# Shaping a minibinder against a phage tail assembly chaperone

Our target is a phage tail assembly chaperone protein (E, or 41 or 14) from the Pseudomonas aeruginosa group, or possibly one domain of it. The site is mostly helical, mixing hydrophobic side chains with charged and polar ones.

Here is the target: MADKPHVTLKHPFNTAAGQKVARLEFRRLTVKDLRAANEQASGNAAIEELVLMSRAAGLVLEDLDAMDIADYKSAQEQFRLLSD

And here is our starting binder, 94 residues long: SDDLPGETEAERIARHARKANAHAKRLISMFERFQEQLENGDPIDPDEVEEYREIADAYRDHLSHIPGAPDSLMAFLLYRAVQETYEPLAEALN

Modelled complex:
């Protein structure tokens, strides 16, 4: 049972700005986040998905490039569960 | 049942993707307007909530024709927010 909107990463990574990330905290997305993701994606649903996740986690799209795929899937699953 | 004569699978997927994206843009704009109305204390027109639901249904239908798309976070967020906030109002008025 989740207490807080977060996930602890099995494989910490460095952001594009050089900050080490070992834990993601999720914020609520607003309609402005949805519009930004849709506009940035230009009709590419896979990019739209990544932009939404990066914004929820307080990252930029490029930061996700360094993330372990299993950690990304865990983050995605936790975000859906915690965004009740 | 939406198939067009002579259309390749890639062309069909692209058509559904374009229509899904057009619906997403409209849903996002309507959602923003609803939130502004609620923040300002303005009434929300139940007919517009019903229209939103119809467009959201069409959006999900187009996504169902695109491999990997039906579970998108965008679709999830657009449905959940409106269903939790605006659909009870629309049902109460219908």
């Amino acid at each position: 049972m989740a207490d807080k909107p977060h996930v602890t990463l099995k494989h910490p990574f460095n952001t594009a700005a050089g900050q080490k990330v070992a834990r993601l905290e999720f914020r609520r997305l607003t309609v402005k986040d949805l519009r930004a993701a849709n506009e940035q994606a230009s009709g590419n649903a896979a990019i739209e998905e990544l932009v939404l996740m990066s914004r929820a986690a307080g990252l930029v799209l490029e930061d996700l490039d360094a993330m372990d795929i299993a950690d990304y899937k865990s983050a995605q699953e936790q975000f859906r569960l915690l965004s009740d | 049942s939406d198939d067009l004569p002579g259309e390749t699978e890639a062309e069909r997927i692209a058509r559904h993707a374009r229509k899904a994206n057009a619906h997403a843009k409209r849903l996002i704009s309507m959602f923003e307007r609803f939130q502004e109305q609620l923040e300002n204390g303005d009434p929300i027109d139940p007919d517009e909530v019903e229209e939103y639901r119809e467009i959201a249904d069409a959006y999900r239908d187009h996504l169902s024709h695109i491999p990997g798309a039906p579970d998108s976070l965008m679709a999830f967020l657009l449905y959940r927010a409106v269903q939790e906030t605006y659909e009870p109002l629309a049902e109460a008025l219908n």

Every structure and outcome here is computed, so the verdicts reflect predicted interfaces and not measured affinities.

At the outset, the binder's helix 1 lies against the target's Val31, Leu34, Arg35 and Asn38. Helix 3 and the loop before it also reach Leu34, and extend to target residues including Glu49, Leu52, Phe79 and Arg80. Each round makes one or more swaps in the working design, meaning the best so far, and is judged against it.

## Helix 3, its entry loop and the neighbouring helix

We begin by trying I28M+L73K, and binding to the target drops sharply, per the model. Beforehand, binder Ile28 in helix 1 rests against target Leu34, Arg35 and Asn38, while binder Leu73 in helix 3 nestles among target Glu49, Leu52 and Phe79. Afterwards, the binder cannot be placed reliably. Burying lysine's charge is a plausible cause, but this round cannot separate the swaps.

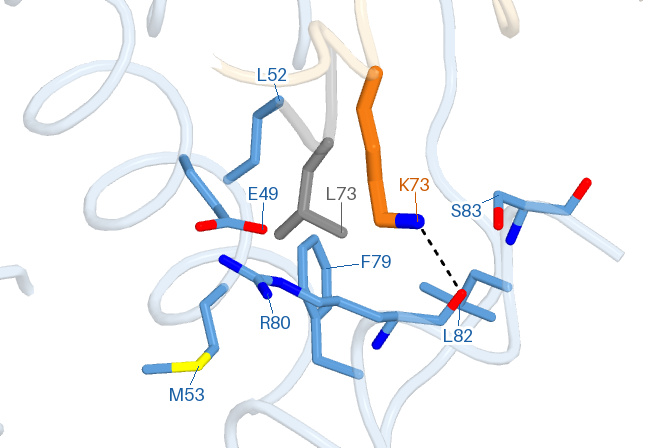
L73K, old side chain gray and new orange, with target residues in blue, including Glu49, Leu52, Met53 and Phe79. In every panel, a dashed line is a polar contact in that particular model; the description keeps to bonds found in a majority of the models.

Variant E84I behaves, in prediction, much like the working design. Binder Glu84, on helix 3, only grazes target Asp84, and isoleucine finds no lasting partner. There seems little to lose or gain, and glutamate stays.

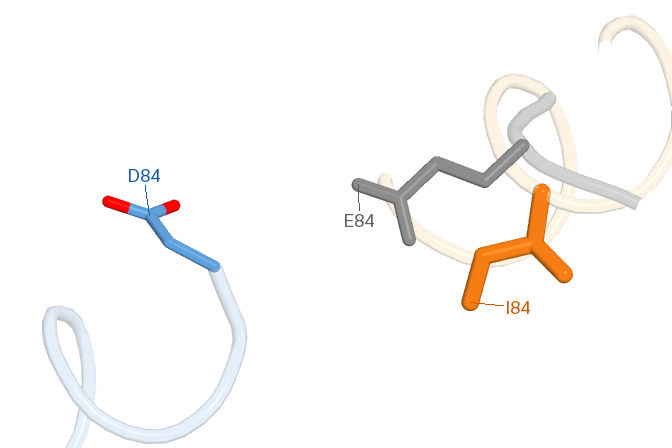
E84I, shown with target Asp84.

If we make D71P, the binder is expected to bind far worse. Its loop residue Asp71 makes a backbone hydrogen bond to target Arg80, and with proline no trustworthy complex emerges. Proline restricts the backbone and removes a negative charge near that arginine, and either effect could matter.

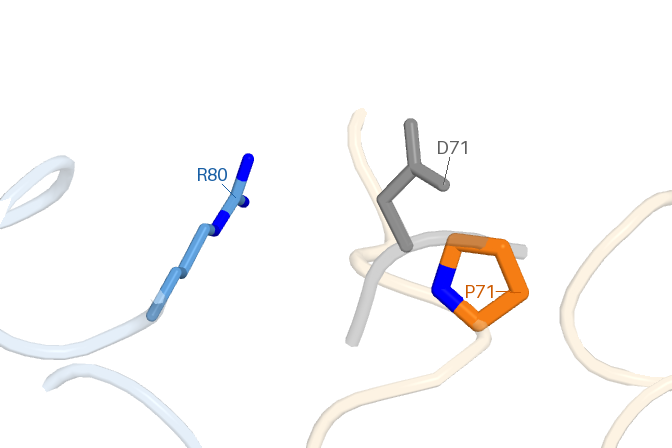
D71P, shown with target Arg80.

With S72Y, the modelled binder appears to bind much less tightly. Ser72, in the same binder loop, just brushes target Glu49 and Arg80. The tyrosine variant has no dependable placement, so we can only infer that a large ring crowds this spot or reshapes the loop.

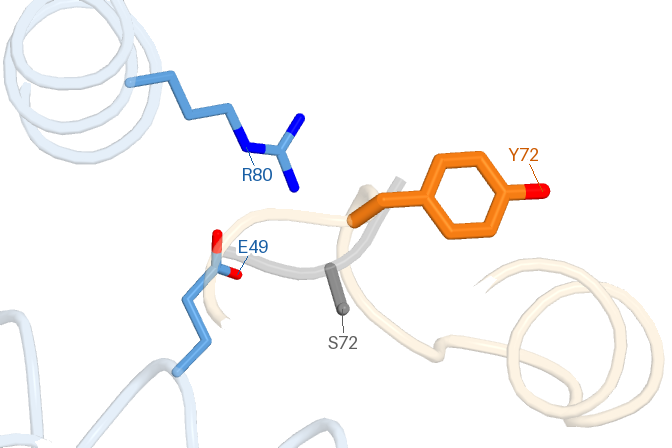
S72Y, shown with target Glu49 and Arg80.

The A81I swap helps predicted binding. Binder Ala81, on helix 3, has no consistent contact, whereas isoleucine reaches target Val31. Elsewhere, binder Leu73 picks up target Met53, and binder Ile28 slips away from target Asn38. The added hydrophobic contact may explain the gain in this setting. We carry A81I forward, our first change to the working design.

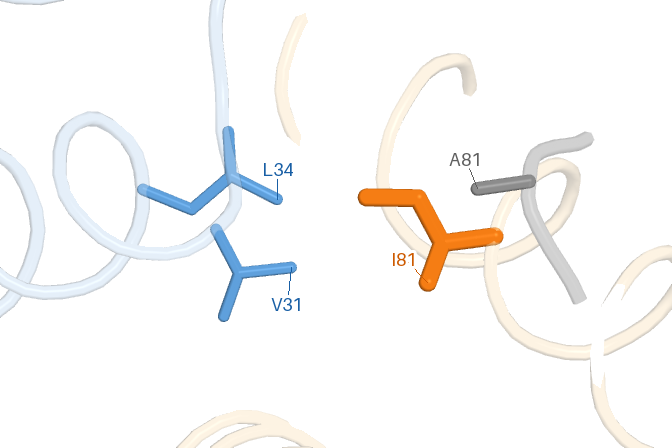
A81I, shown with target Val31 and Leu34.

## Polar contacts around the hydrophobic patch

Now we try N21G, and binding drops, per the model. Binder Asn21, on helix 1, hydrogen-bonds to target Asn38. Glycine still does so through its backbone, and binder Met74 gains contact there, but binder Lys25 loses its own bond to Asn38 and binder Ile81 leaves target Val31. Perhaps flexible glycine loosens the helix. We keep asparagine.

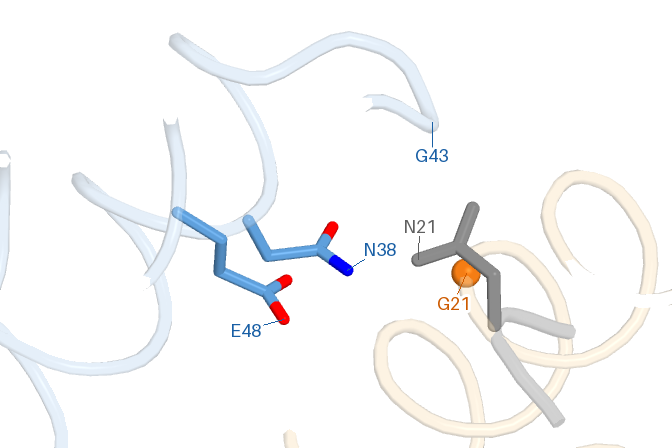
N21G, shown with target Asn38, Gly43 and Glu48.

Variant S72K comes out as a severely compromised binder in the prediction. Where the binder's serine lightly meets target Glu49 and Arg80, lysine leaves no credible bound arrangement. Repulsion from the arginine is possible, but uncharged tyrosine fares badly too, so limited room or a loop that depends on serine fits both results better.

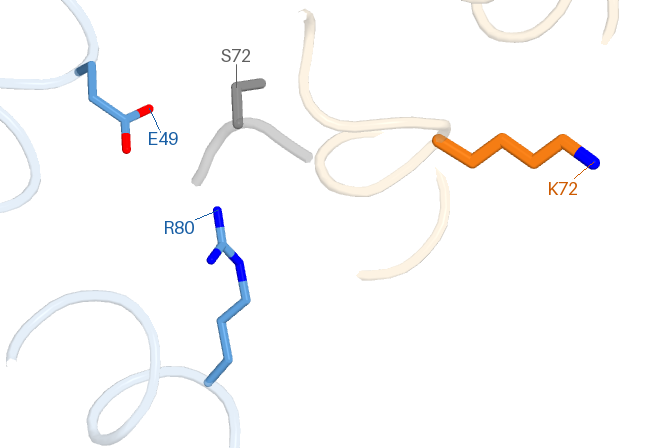
S72K laid onto the earlier design's pose, with target Glu49 and Arg80.

If we make E32I+F76W, the binder is predicted to bind worse. On helix 1, binder Glu32 touches target Val31 and forms a salt bridge with target Arg35, while isoleucine retains only Val31. On helix 3, binder position 76 leans on target Arg80 with either ring. The lost salt bridge is the natural suspect, though neither swap is tested alone. Both are dropped.

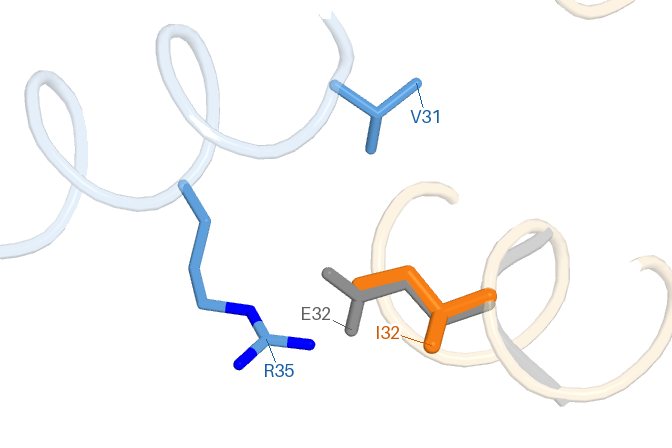
E32I, shown with target Val31 and Arg35.

With I28D+R80H, the binder appears to hold on far less tightly in the model. Binder Ile28 had covered target Leu34 and Arg35, and the binder's own Arg80, on helix 3, had skimmed target Ser83 and Asp84. The variant gives no reliable complex. A short, charged aspartate against leucine is probably costly, but histidine may share the blame.

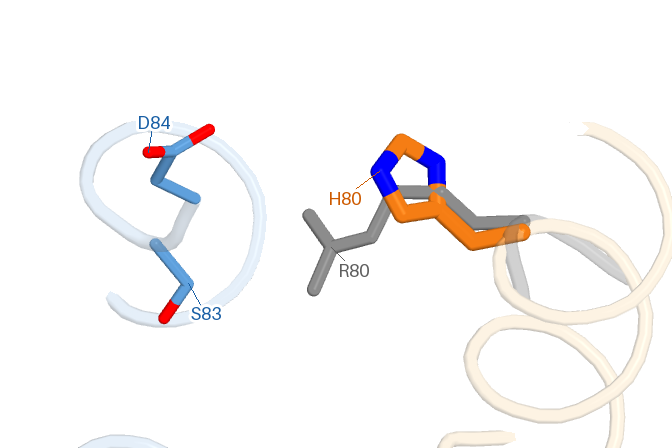
Binder swap R80H laid onto the earlier design's pose, with target Ser83 and Asp84.

## Facing the target's helix from Val31 to Asn38

The I28M+P46E change helps computed binding. At binder position 28, the longer, more flexible methionine keeps target Leu34 and Arg35 and adds Val31 and Asn38. Binder position 46, on helix 2, makes no sustained contact as proline or glutamate. Both swaps enter the working design, with credit going to the pair. Since methionine is acceptable here, L73K looks the likelier culprit in our opening round.

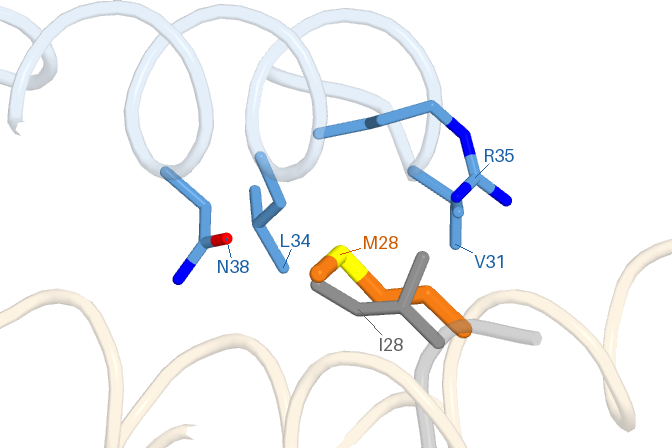
I28M, shown with target Val31, Leu34, Arg35 and Asn38.

Next we try M28I, and binding holds steady, per the model. Isoleucine gives up target Val31 and Asn38 while keeping Leu34 and Arg35, so methionine's extra reach seems to count for little. Binder Glu46 may therefore have contributed to the previous gain, though the contacts do not explain how. Methionine stays.

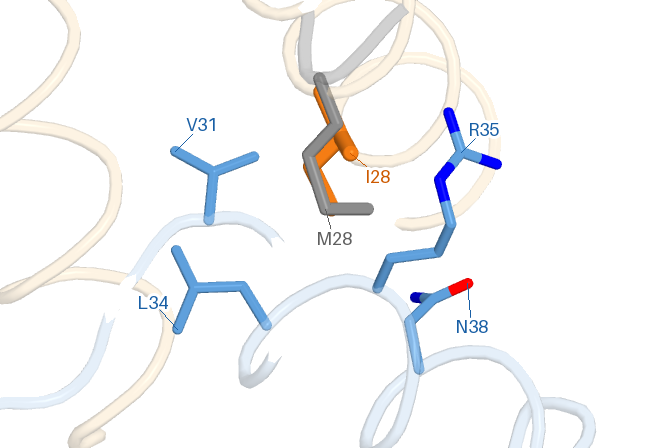
M28I, shown with target Val31, Leu34, Arg35 and Asn38.

Variant F31T behaves as an improved binder in the prediction. At this helix 1 position, phenylalanine and threonine both touch target Val31, so the differences lie elsewhere. Binder Glu32 gains a salt bridge with target Lys32, binder Ile81 meets target Thr30, and binder Arg80 parts from target Asp84. A smaller side chain may let its neighbours settle more favorably. We carry F31T forward.

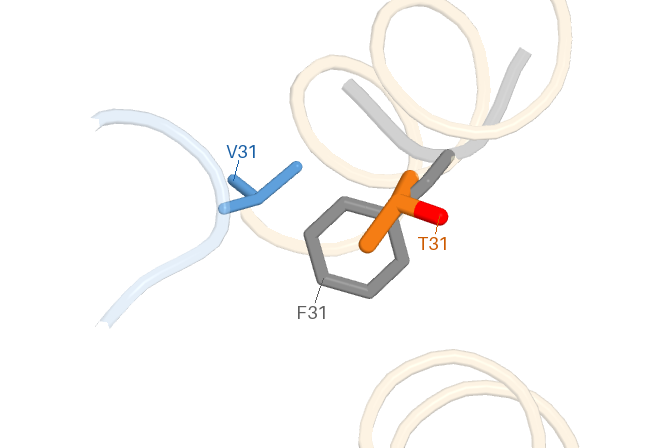
Binder swap F31T, shown with target Val31.

Make M28I+E32R, and the binder is expected to bind far worse. Isoleucine again gives up target Val31 and Asn38. Binder Glu32 had salt bridges to target Lys32 and Arg35 and rested against Val31, but arginine manages only a glancing contact with Arg35. Binder Ile81 also loses target Leu34. Positive charge now faces positive charge, a likely reason for the fall, and neither swap is kept.

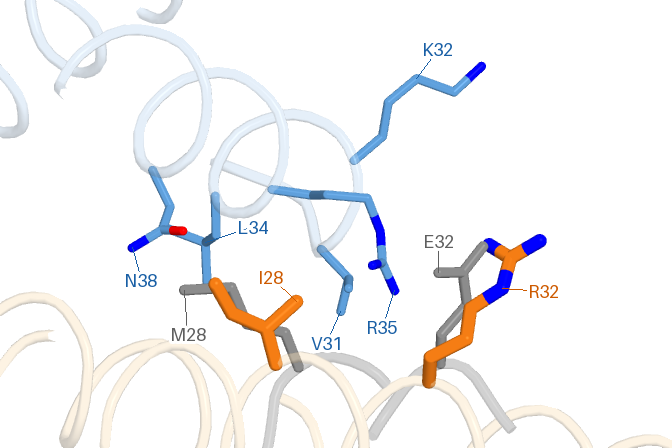
M28I+E32R, shown with target Val31, Lys32, Leu34, Arg35 and Asn38.

With M74H, the modelled binder appears to bind much less tightly. Binder Met74, on helix 3, lies against target Leu34, Glu48 and Leu52, and histidine loses Leu52. Helix 1 suffers too, as binder Asn21 and Lys25 lose their hydrogen bonds to target Asn38 and binder Met28 no longer touches it. A polar ring apparently suits these leucines poorly, so methionine remains.

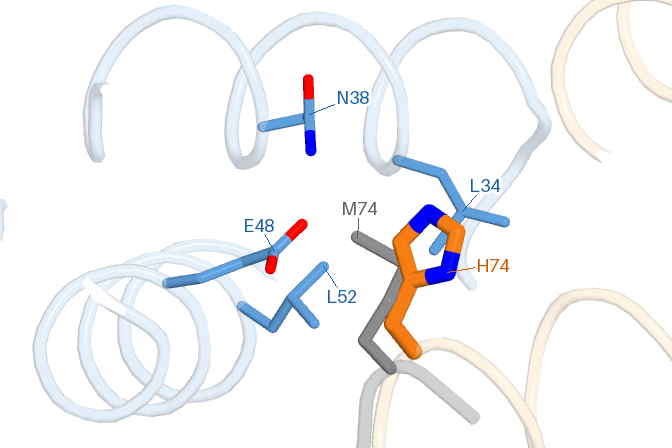
M74H, shown with target Leu34, Asn38, Glu48 and Leu52.

The M28I swap, now alone in the design carrying Thr31, is neutral for predicted binding. Isoleucine holds target Val31, Leu34 and Arg35 but not Asn38. Meanwhile, binder Lys25 settles against that asparagine, and binder Ser29 hydrogen-bonds to target Arg35. The working design is unchanged, but we learn that the large loss with M28I+E32R most likely comes from E32R.

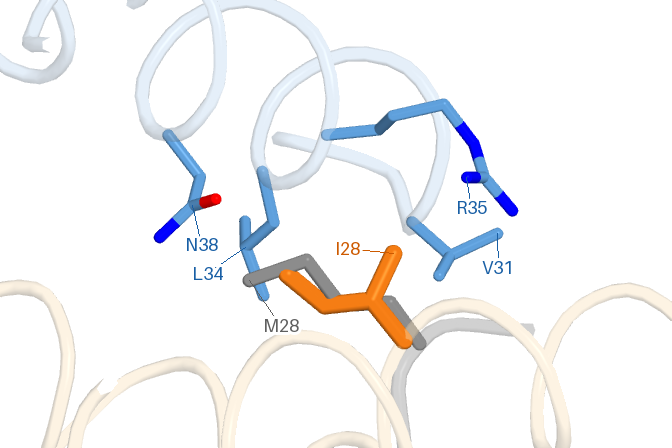
M28I, shown with target Val31, Leu34, Arg35 and Asn38.

## Along the face of helix 3

We try E84K, and computed binding holds steady. In the working design, binder Glu84 now forms a salt bridge with target Arg28. Lysine puts a like charge near that arginine but hydrogen-bonds to the backbone of target Asp84. These effects may offset each other, although the similar result with isoleucine suggests this position simply matters little. Glutamate stays.

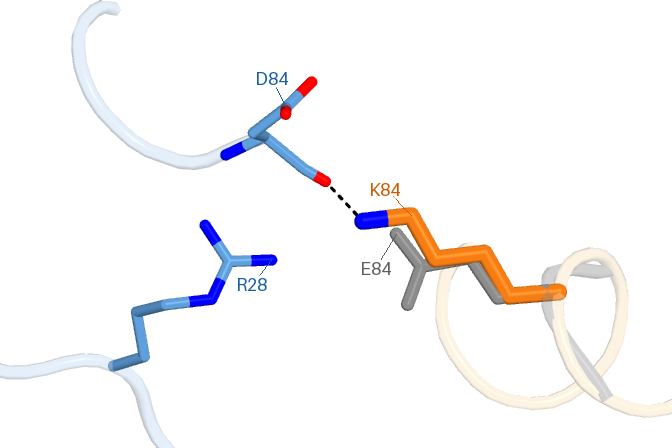
Binder swap E84K, shown with target Arg28 and Asp84.

Variant I81S is predicted to be about equivalent to the working design. Binder Ile81 now sits against target Thr30 and Leu34, while serine only brushes target Val31. Given the earlier gain from A81I, you might expect a loss. A new hydrogen bond from binder Ser29 to target Arg35 may compensate, or the interface may now depend less on this position. The contacts do not settle it, and we retain isoleucine.

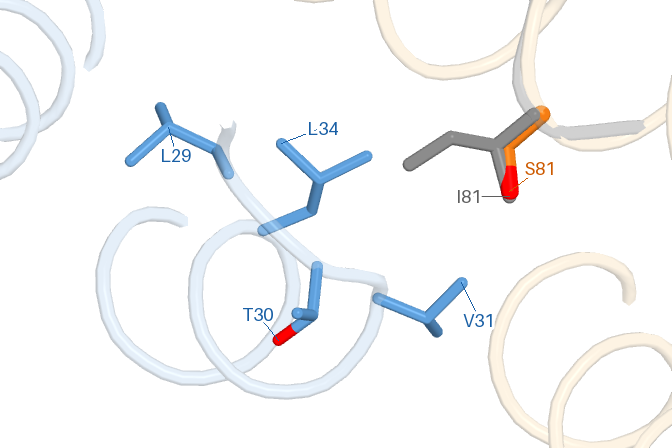
I81S, shown with target Leu29, Thr30, Val31 and Leu34.

If we make M74F, the binder is expected to bind about equally well. Phenylalanine preserves methionine's contacts with target Leu34, Glu48 and Leu52, and adds Asn38. Set beside histidine, this suggests that binder position 74 has room for a ring, provided it is hydrophobic. With no clear gain, methionine stays.

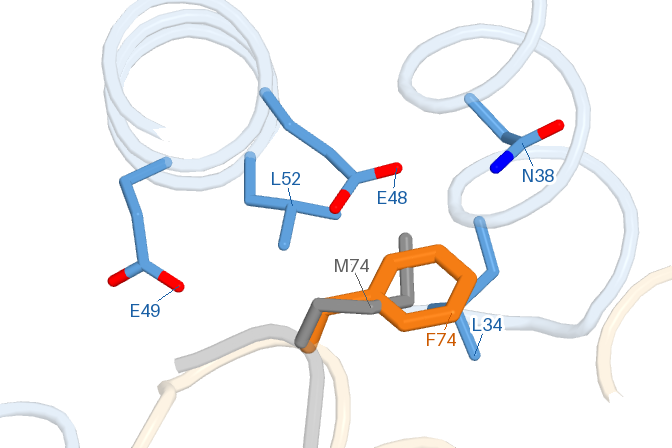
M74F, shown with target Leu34, Asn38, Glu48, Glu49 and Leu52.

## The whole interface

The best design in this series carries I28M+F31T+P46E+A81I. It is predicted to bind far better than the start, and its interface is modelled with confidence.

Here is its sequence: SDDLPGETEAERIARHARKANAHAKRLMSMTERFQEQLENGDPIDEDEVEEYREIADAYRDHLSHIPGAPDSLMAFLLYRIVQETYEPLAEALN

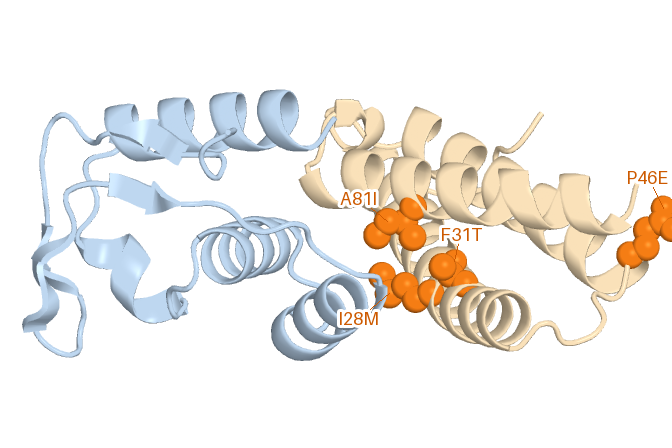
The final complex, target pale blue and binder pale orange, with side chains that differ from the start as orange spheres.

So what does this target want? The predictions favor a hydrophobic centre, with binder Leu73, Met74, Leu77 and Leu78 together covering target Leu34, Leu52, Met53 and Phe79. Binder position 74 takes methionine or phenylalanine, and position 28 takes methionine or isoleucine. Threonine is preferred to phenylalanine at binder position 31.

Around that centre, they favor binder Glu32 facing target Lys32 and Arg35, binder Asn21 and Lys25 hydrogen-bonding to target Asn38, and a binder loop that keeps Asp71 and a small Ser72 beside target Arg80. The far end of helix 3 is more forgiving. Isoleucine beats alanine at binder position 81, yet serine later does about as well, and position 84 tolerates either charge.

On the binder, the predictions argue against proline at 71, bulky side chains at 72, histidine at 74, glycine at 21 and positive charge at 32. More tentatively, because those swaps come only in pairs, they also disfavor charged side chains at the hydrophobic positions 28 and 73.